# Reading an Antibody Interface, Edit by Edit

Target, a YchJ-like middle NTF2-like domain-containing protein from unclassified Gordonia: MGNVMNTQQTYRCPCTSGLVFDDCCRPILTGHKRAVTAESLVRTRFCAHVVRDYDYLLQTWHPVTRPVTLDLPARRFWYWLDIDAVVGGGPQEDTGSVAYTAYRRDGQEHASISELAHLERYHGWWVYRSGEAMGD
Starting antibody Fv, heavy and light chains: VH: QVQLQESGPGLVKPSETLSLTCAVSGYSIGDDYYLGWIRQPPGKGLEWIGSILVGVYANYNPSLKSRVTISVDTSKNQFSLKLSSVTAADTAVYYCAGESLDDGGEENWGQGTLVTVSS VL: QSVLTQPPSVSAAPGQKVTISCSGSSSNIGLYPVSWYQQLPGTAPKRLIYDNSYRPSGIPDRFSGSKSGTSATLGITGLQTGDEADYYCGTYESMGKPVFGGGTKLEIK

The predicted pose of the binder on its target:
Amino acid sequence: MGNVMNTQQTYRCPCTSGLVFDDCCRPILTGHKRAVTAESLVRTRFCAHVVRDYDYLLQTWHPVTRPVTLDLPARRFWYWLDIDAVVGGGPQEDTGSVAYTAYRRDGQEHASISELAHLERYHGWWVYRSGEAMGD
Amino acid sequence: QVQLQESGPGLVKPSETLSLTCAVSGYSIGDDYYLGWIRQPPGKGLEWIGSILVGVYANYNPSLKSRVTISVDTSKNQFSLKLSSVTAADTAVYYCAGESLDDGGEENWGQGTLVTVSS
Amino acid sequence: QSVLTQPPSVSAAPGQKVTISCSGSSSNIGLYPVSWYQQLPGTAPKRLIYDNSYRPSGIPDRFSGSKSGTSATLGITGLQTGDEADYYCGTYESMGKPVFGGGTKLEIK
């Protein structure tokens, strides 16, 4: 269960779903719930970048493609996520693809990345397998 | 030139709520500003109490989380700490701290305020 | 007990160099950037090093930081009597939660 911050019902989920964080990604990040779809995993992994939960990123990375270390810039702040397309990845499926655009600041400099993420179940859990950079 | 300043009562009775305010100047806290409270009992090390990424989430030290509330008032450019049901073990210097991503991740601390819990 | 382990104290003479170690784990120092703080007697902590090895504006280059694996090191050269202070390492754990070392008292002979 989360802490006293739940009295702050105004905290929207960083994944930009429009839901309150406690009703969206936070229970998944804390292990109280699991992501039930590939899209939910992508949203939750974005939140992990926002809150700097790098353990969650590694735990939800397929072992074959998981990096040995994460070398993420300390000055990087992710502030917006657009889910551009979802193919498969439903609650009853074992694979899915999610195209998304994530927006960040590196200090005062704004940037974005677009990726087609490939996700699959590993021992019953949705994990990130790989991704392909997408042109605009 | 971001500056942080703690304020609040220096003496709190056991079982009451410790309440502190941190005023921020030189930066507007209604954006992606990371704010936190840290305390230091006399003669001991630093203990993180809780943090808030404004507009996004708040997080608390698990050992304190049932007693801690951090809130933000962006119209006053202030954030606060409430720590309920205090005991003598909560006597410490309390610091607020903040990190602005706009100036290269510079971290600013207040000067600290001693709060004594005593009957 | 602190998640991050530092020696309780170190000492050296003026003009010498010291290093202060900070030992953690793959789930903190191994994943997250390390900061170092100086706390002079009676004052608030002041950040000396961020992002493992970078100095904030105004911190002289005789302070240096490095990280290897799950350990971090603060180096101080040209020691001055005014450097007598407590030094803390800090980093993060899951959910971006800050953690601090127990502190190291630097004594100048």

## The site

The starting antibody sits on target helices carrying F21, R26, L29, V51, Y54, D55 and L58, on the loop residues R52 and D53, and on strand residues F77 and R105. The heavy chain covers F77 with L53 and L101, pairs D32 and D102 with R105, and sets Y57 against F21 and V51. The light chain brings L31, Y32 and M95 to the stretch from V51 to L58. Antibody residues are numbered sequentially along each chain.

Structures and outcomes alike are computed: every effect on binding described here comes from a structure prediction model, not a laboratory test. Each candidate is made from the template, the best design so far, and replaces it only if it ranks higher.

## Light-chain tyrosines near R52

What follows from changing light Y to I at position 92? This CDR-L3 tyrosine only grazes target R52 in the template.

Result: the edit is computed to be unfavorable, and the template stays. The model gives no reliable placement for I92, so its contacts cannot be read. Losing an aromatic, polar side chain beside R52 may matter, though the original contact is slight.

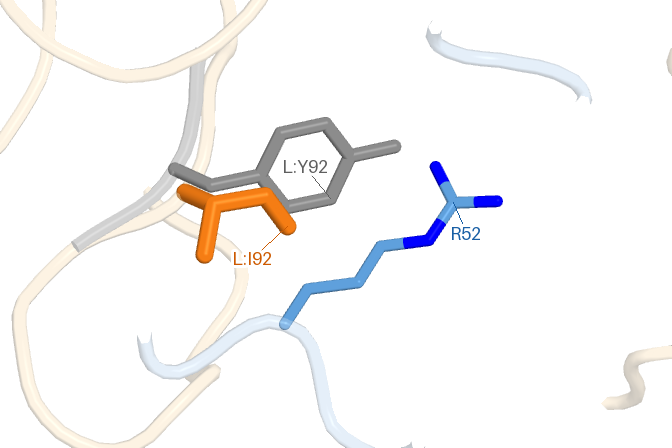
Light Y to I at position 92, with the old side chain in gray, the new one in orange and target R52 in blue. Here and below, any dashes link polar atoms that lie close in one sampled model; some don't hold up in repeat predictions, and the text doesn't count them.

What does light Y to V at position 32 do? In CDR-L1, Y32 lies against R52 and Y54, and its side chain hydrogen-bonds to the backbone of both.

Result: the modelled interface deteriorates, so Y32 is kept. No dependable pose emerges for V32. The likely reason is that valine is smaller and has no polar group with which to replace those hydrogen bonds.

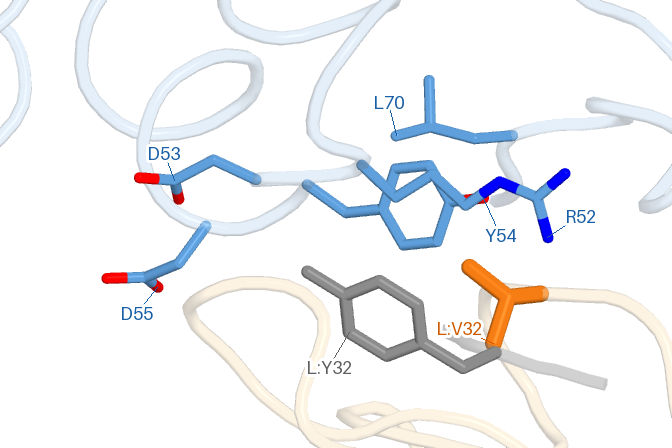
Light Y to V at position 32, shown with target R52, D53, Y54, D55 and L70.

Could the same light position take another ring? This candidate combines Y to H at light position 32 with L to I at heavy position 53, where the leucine in CDR-H2 rests on F77.

Result: the pair is expected to hurt badly, and the template is unchanged. Neither new residue is placed with confidence. Histidine is polar but smaller than tyrosine, which may cost contact; the share due to I53 cannot be separated.

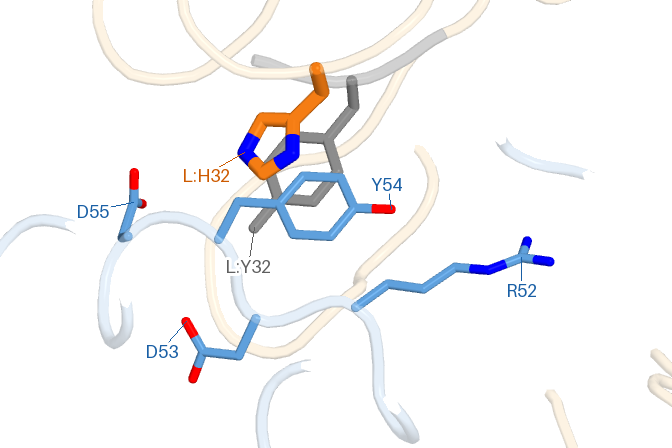
Light Y to H at position 32, shown with target R52, D53, Y54 and D55.

## The CDR-H3 acid and the CDR-L3 loop

How does the site respond to D to E at heavy position 102, together with D to I at light position 51? Heavy D102 forms a salt bridge with R105, while light D51, in CDR-L2, makes only slight contact with A74.

Result: this candidate is computed to be strongly unfavorable and is dropped. The model is unsure where either new side chain goes. Glutamate keeps the negative charge but is longer, so it may fit less well near R105; the light edit could also contribute.

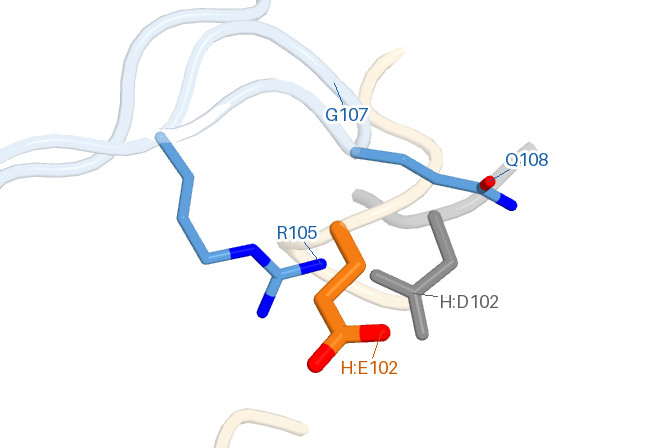
Heavy D to E at position 102, with the variant laid onto the earlier design's pose, near target R105, G107 and Q108.

What comes of two CDR-L3 edits, light E to M at position 93 and K to R at position 97? E93 brushes R52, and K97 has no lasting contact with the target.

Result: the modelled interface improves, and both edits enter the template. Yet M93 merely skims D55, R97 still reaches nothing steadily, and some contacts made by light Y32 and M95 disappear. The contacts do not explain the gain.

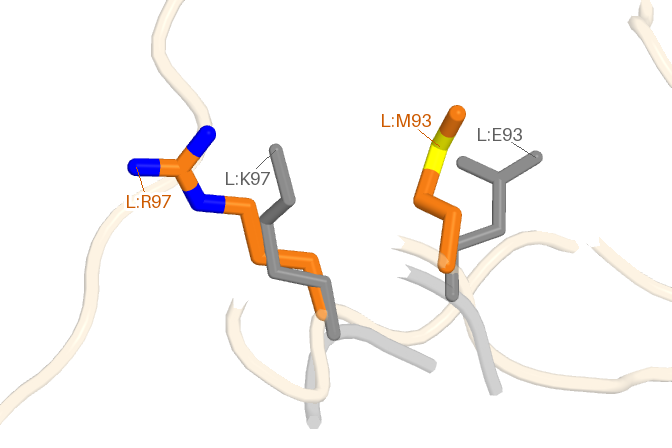
Light E to M at position 93 and K to R at position 97, with no target residue close enough to be drawn.

What does light S to K at position 94 change? In the template, S94 makes only light contact with D53 and D55.

Result: the edit is expected to help, and K94 joins the template. Its side chain forms a salt bridge with D53, hydrogen-bonds to the backbone of L29 and lies along T30, while its own backbone hydrogen-bonds to D55. A positive charge facing an acidic patch is the probable reason.

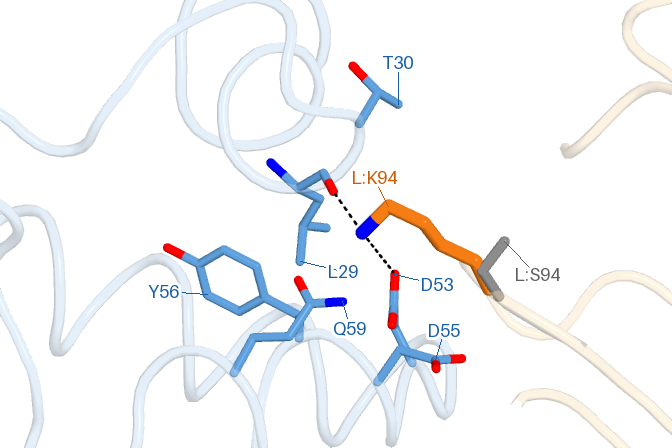
Light S to K at position 94, shown with target L29, T30, D53, D55, Y56 and Q59.

## From the L58 pocket to F77 and R105

Is there room for L to Y at light position 31 alongside G to M at light position 96? L31 nestles among Y54, D55 and L58; G96 sits lightly near V51, R52 and D53.

Result: the combination is computed to be highly unfavorable, leaving the template as it was. Neither replacement has a trustworthy pose. Tyrosine is larger and more polar than leucine, which may suit the neighborhood of L58 poorly, but the two edits are not tested apart.

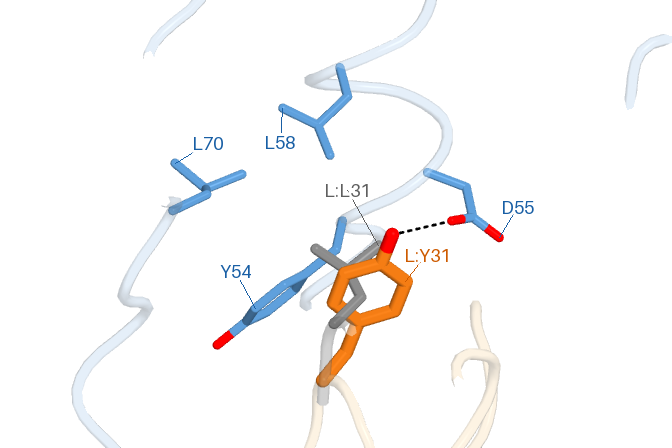
Light L to Y at position 31, shown with target Y54, D55, L58 and L70.

What if heavy V becomes Y at position 56 and heavy L becomes K at position 101? Both original residues, from CDR-H2 and CDR-H3, now lie against F77.

Result: the modelled interface deteriorates, and both edits are set aside. K101 still covers F77, whereas Y56 leaves it for faint contacts with Y11, R12 and Y79. Lysine also places a charge beside an aromatic, greasy surface and near R105, a plausible cost, though neither edit can be blamed alone.

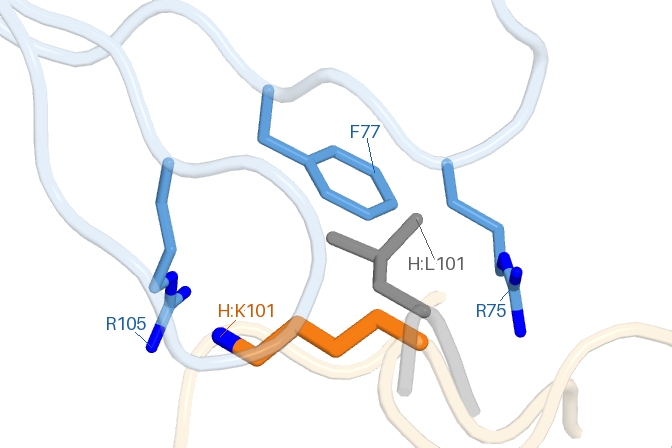
Heavy L to K at position 101, shown with target R75, F77 and R105.

How much does charge count at heavy position 32? D to N there is paired with G to Q at light position 96. D32, in CDR-H1, holds a salt bridge with R105, and G96 has only loose contacts.

Result: the candidate is expected to hurt, so D32 and G96 remain. N32 still hydrogen-bonds to R105 but cannot form the salt bridge, a likely part of the loss. Q96 does gain contact with R52, while light Y32 loses a hydrogen bond to the backbone of D55.

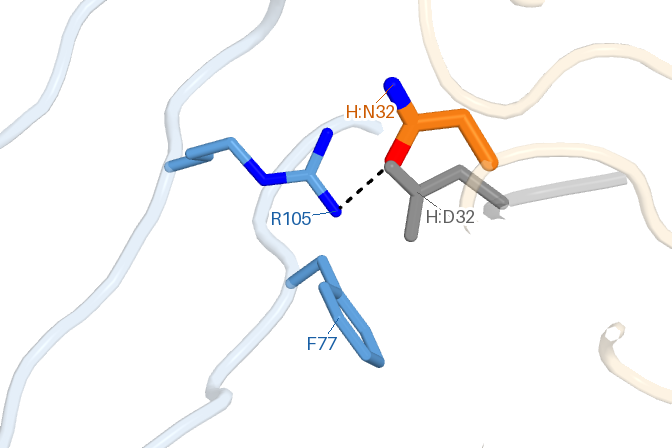
Heavy D to N at position 32, shown with target F77 and R105.

What happens to CDR-H2 with I to P at heavy position 52 and Y to I at heavy position 57? I52 meets Y11 only weakly, and Y57 lies against both F21 and V51.

Result: the modelled interface deteriorates sharply, and the template holds. I57 keeps F21 but gives up V51, P52 has no steady contact, and light Y32 loses its hydrogen bonds to D55. The smaller, non-aromatic isoleucine probably covers less surface, although proline may also disturb the loop.

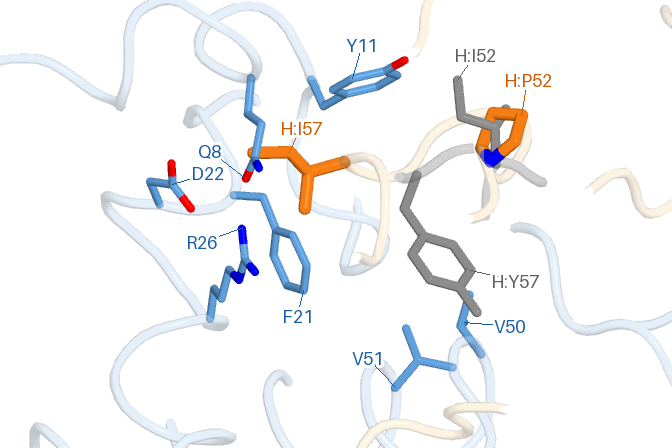
Heavy Y to I at position 57 and I to P at position 52, shown with target Q8, Y11, F21, D22, R26, V50 and V51.

## CDR-L3 against the acidic patch and R52

Does light position 94 need its charge? K to Q there is combined with D to G at light position 51. K94 bonds with L29, D53 and D55 as described above; D51 scarcely meets A74.

Result: the pair is computed to be very unfavorable, and neither edit is kept. Q94 has only faint contacts with L29, D53 and D55, and G51 has none that last. Glutamine is polar but uncharged, so losing the salt bridge to D53 is the likeliest cause, with G51 a possible contributor.

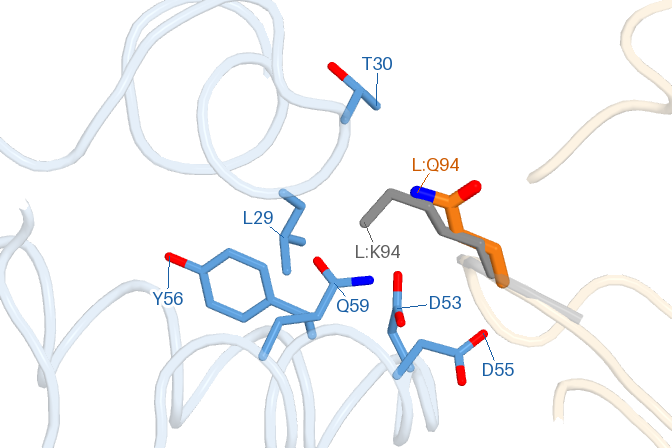
Light K to Q at position 94, shown with target L29, T30, D53, D55, Y56 and Q59.

What do larger side chains do at two glycines, with G to Q at heavy position 104 and G to W at light position 96? Heavy G104 just reaches R75, and light G96 has slight contacts with V51, R52 and D53.

Result: the two edits together are expected to help, and both are carried forward. W96 spreads over R52 and Y54, Q104 lies along R75, and the side chain of heavy Y57 gains a hydrogen bond to the backbone of V51. A broad aromatic ring suits a cationic and an aromatic neighbor, but the credit is shared.

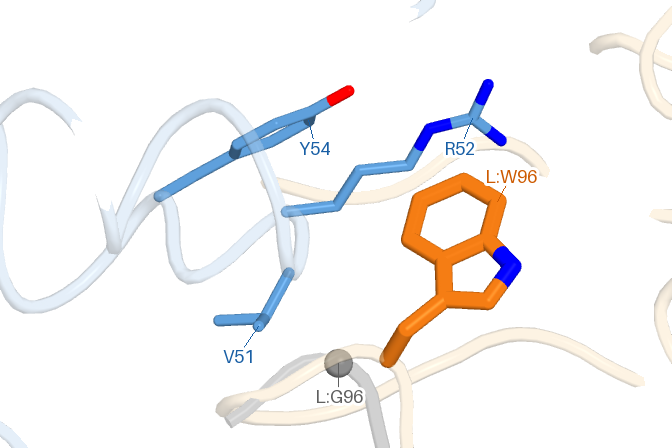
Light G to W at position 96, shown with target V51, R52 and Y54.

## CDR-H2 beside F77 and R26

Can a larger ring replace heavy V56? V to F at that position comes with K to S at light position 94. V56 rests on F77, and K94 holds its salt bridge with D53.

Result: the modelled interface deteriorates greatly, so the template stands. The whole pose shifts, F56 has just a weak contact with R26, and S94 touches nothing steadily. Loss of the lysine charge is a probable factor; the bulk of phenylalanine may be another.

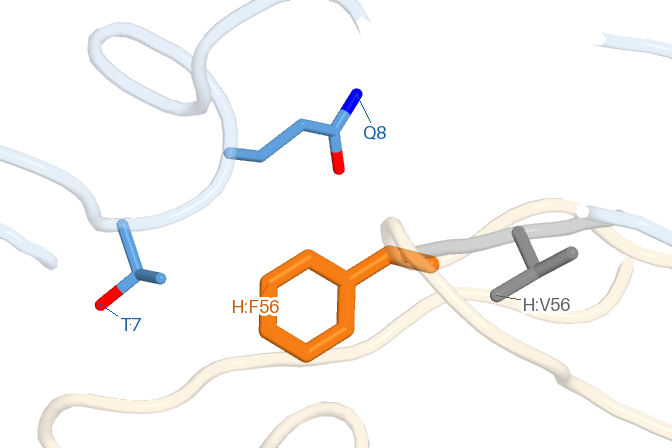
Heavy V to F at position 56, with the old binder laid onto the new pose, near target T7 and Q8.

What does heavy A to P at position 58 do? The backbone of A58 hydrogen-bonds to R26.

Result: the edit is computed to be neutral, and A58 stays. P58 lies against Y11 and heavy L53 regains F77, but the hydrogen bonds to R26 and from Y57 to the backbone of V51 are lost. Gains and losses seem to offset each other.

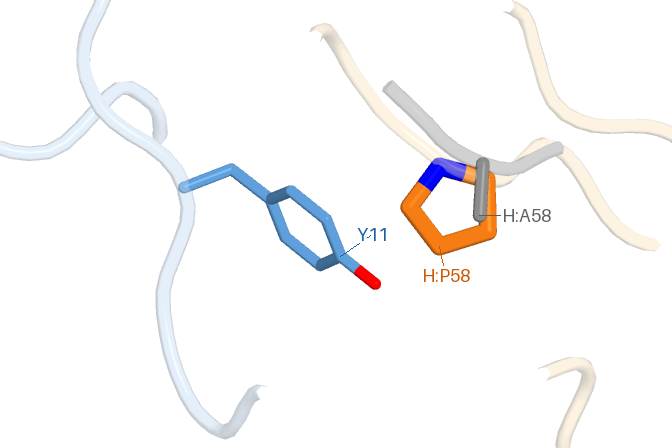
Heavy A to P at position 58, shown with target Y11.

## The final template

The best design carries heavy Q104 and light M93, K94, W96 and R97, and is predicted to be far better than the start.

Final antibody Fv: VH: QVQLQESGPGLVKPSETLSLTCAVSGYSIGDDYYLGWIRQPPGKGLEWIGSILVGVYANYNPSLKSRVTISVDTSKNQFSLKLSSVTAADTAVYYCAGESLDDQGEENWGQGTLVTVSS VL: QSVLTQPPSVSAAPGQKVTISCSGSSSNIGLYPVSWYQQLPGTAPKRLIYDNSYRPSGIPDRFSGSKSGTSATLGITGLQTGDEADYYCGTYMKMWRPVFGGGTKLEIK

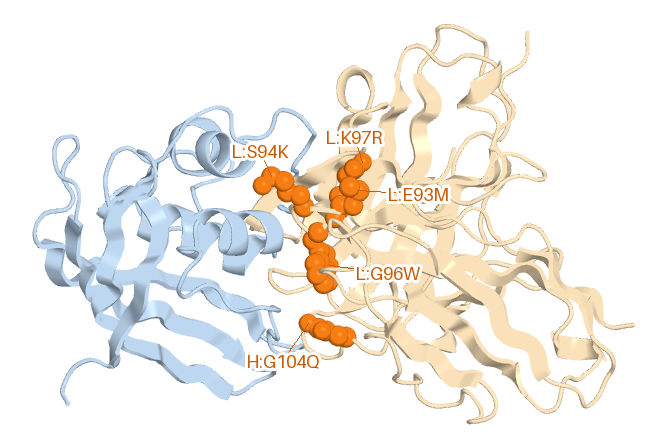
The whole final complex, with the target in pale blue, the binder in pale orange and the side chains that differ from the start as orange spheres.

## What this target wants from a binder

The predictions favor a positive charge facing D53. Light K94 is the clearest lesson: serine to lysine helps on its own, and both candidates that remove the lysine fall far behind, though each carries a second edit.

They also favor tyrosine at light position 32, where valine alone hurts and histidine fails in a pair. Light Y92 is best left alone too, for less obvious reasons. At light position 96, tryptophan over R52 and Y54 looks promising, but it is tested only alongside heavy Q104; methionine and glutamine appear only in losing pairs.

On the heavy chain, the model favors aspartates at positions 32 and 102 for R105, leucines at 53 and 101 and a compact valine at 56 for F77, and tyrosine at 57 for F21 and V51. Every edit at these positions is tested in a pair, so these are cautions rather than rules. Position 58 tolerates alanine or proline.

What to avoid, then, is trading away charge near D53 or R105, shrinking the tyrosines, or crowding F77 with larger rings.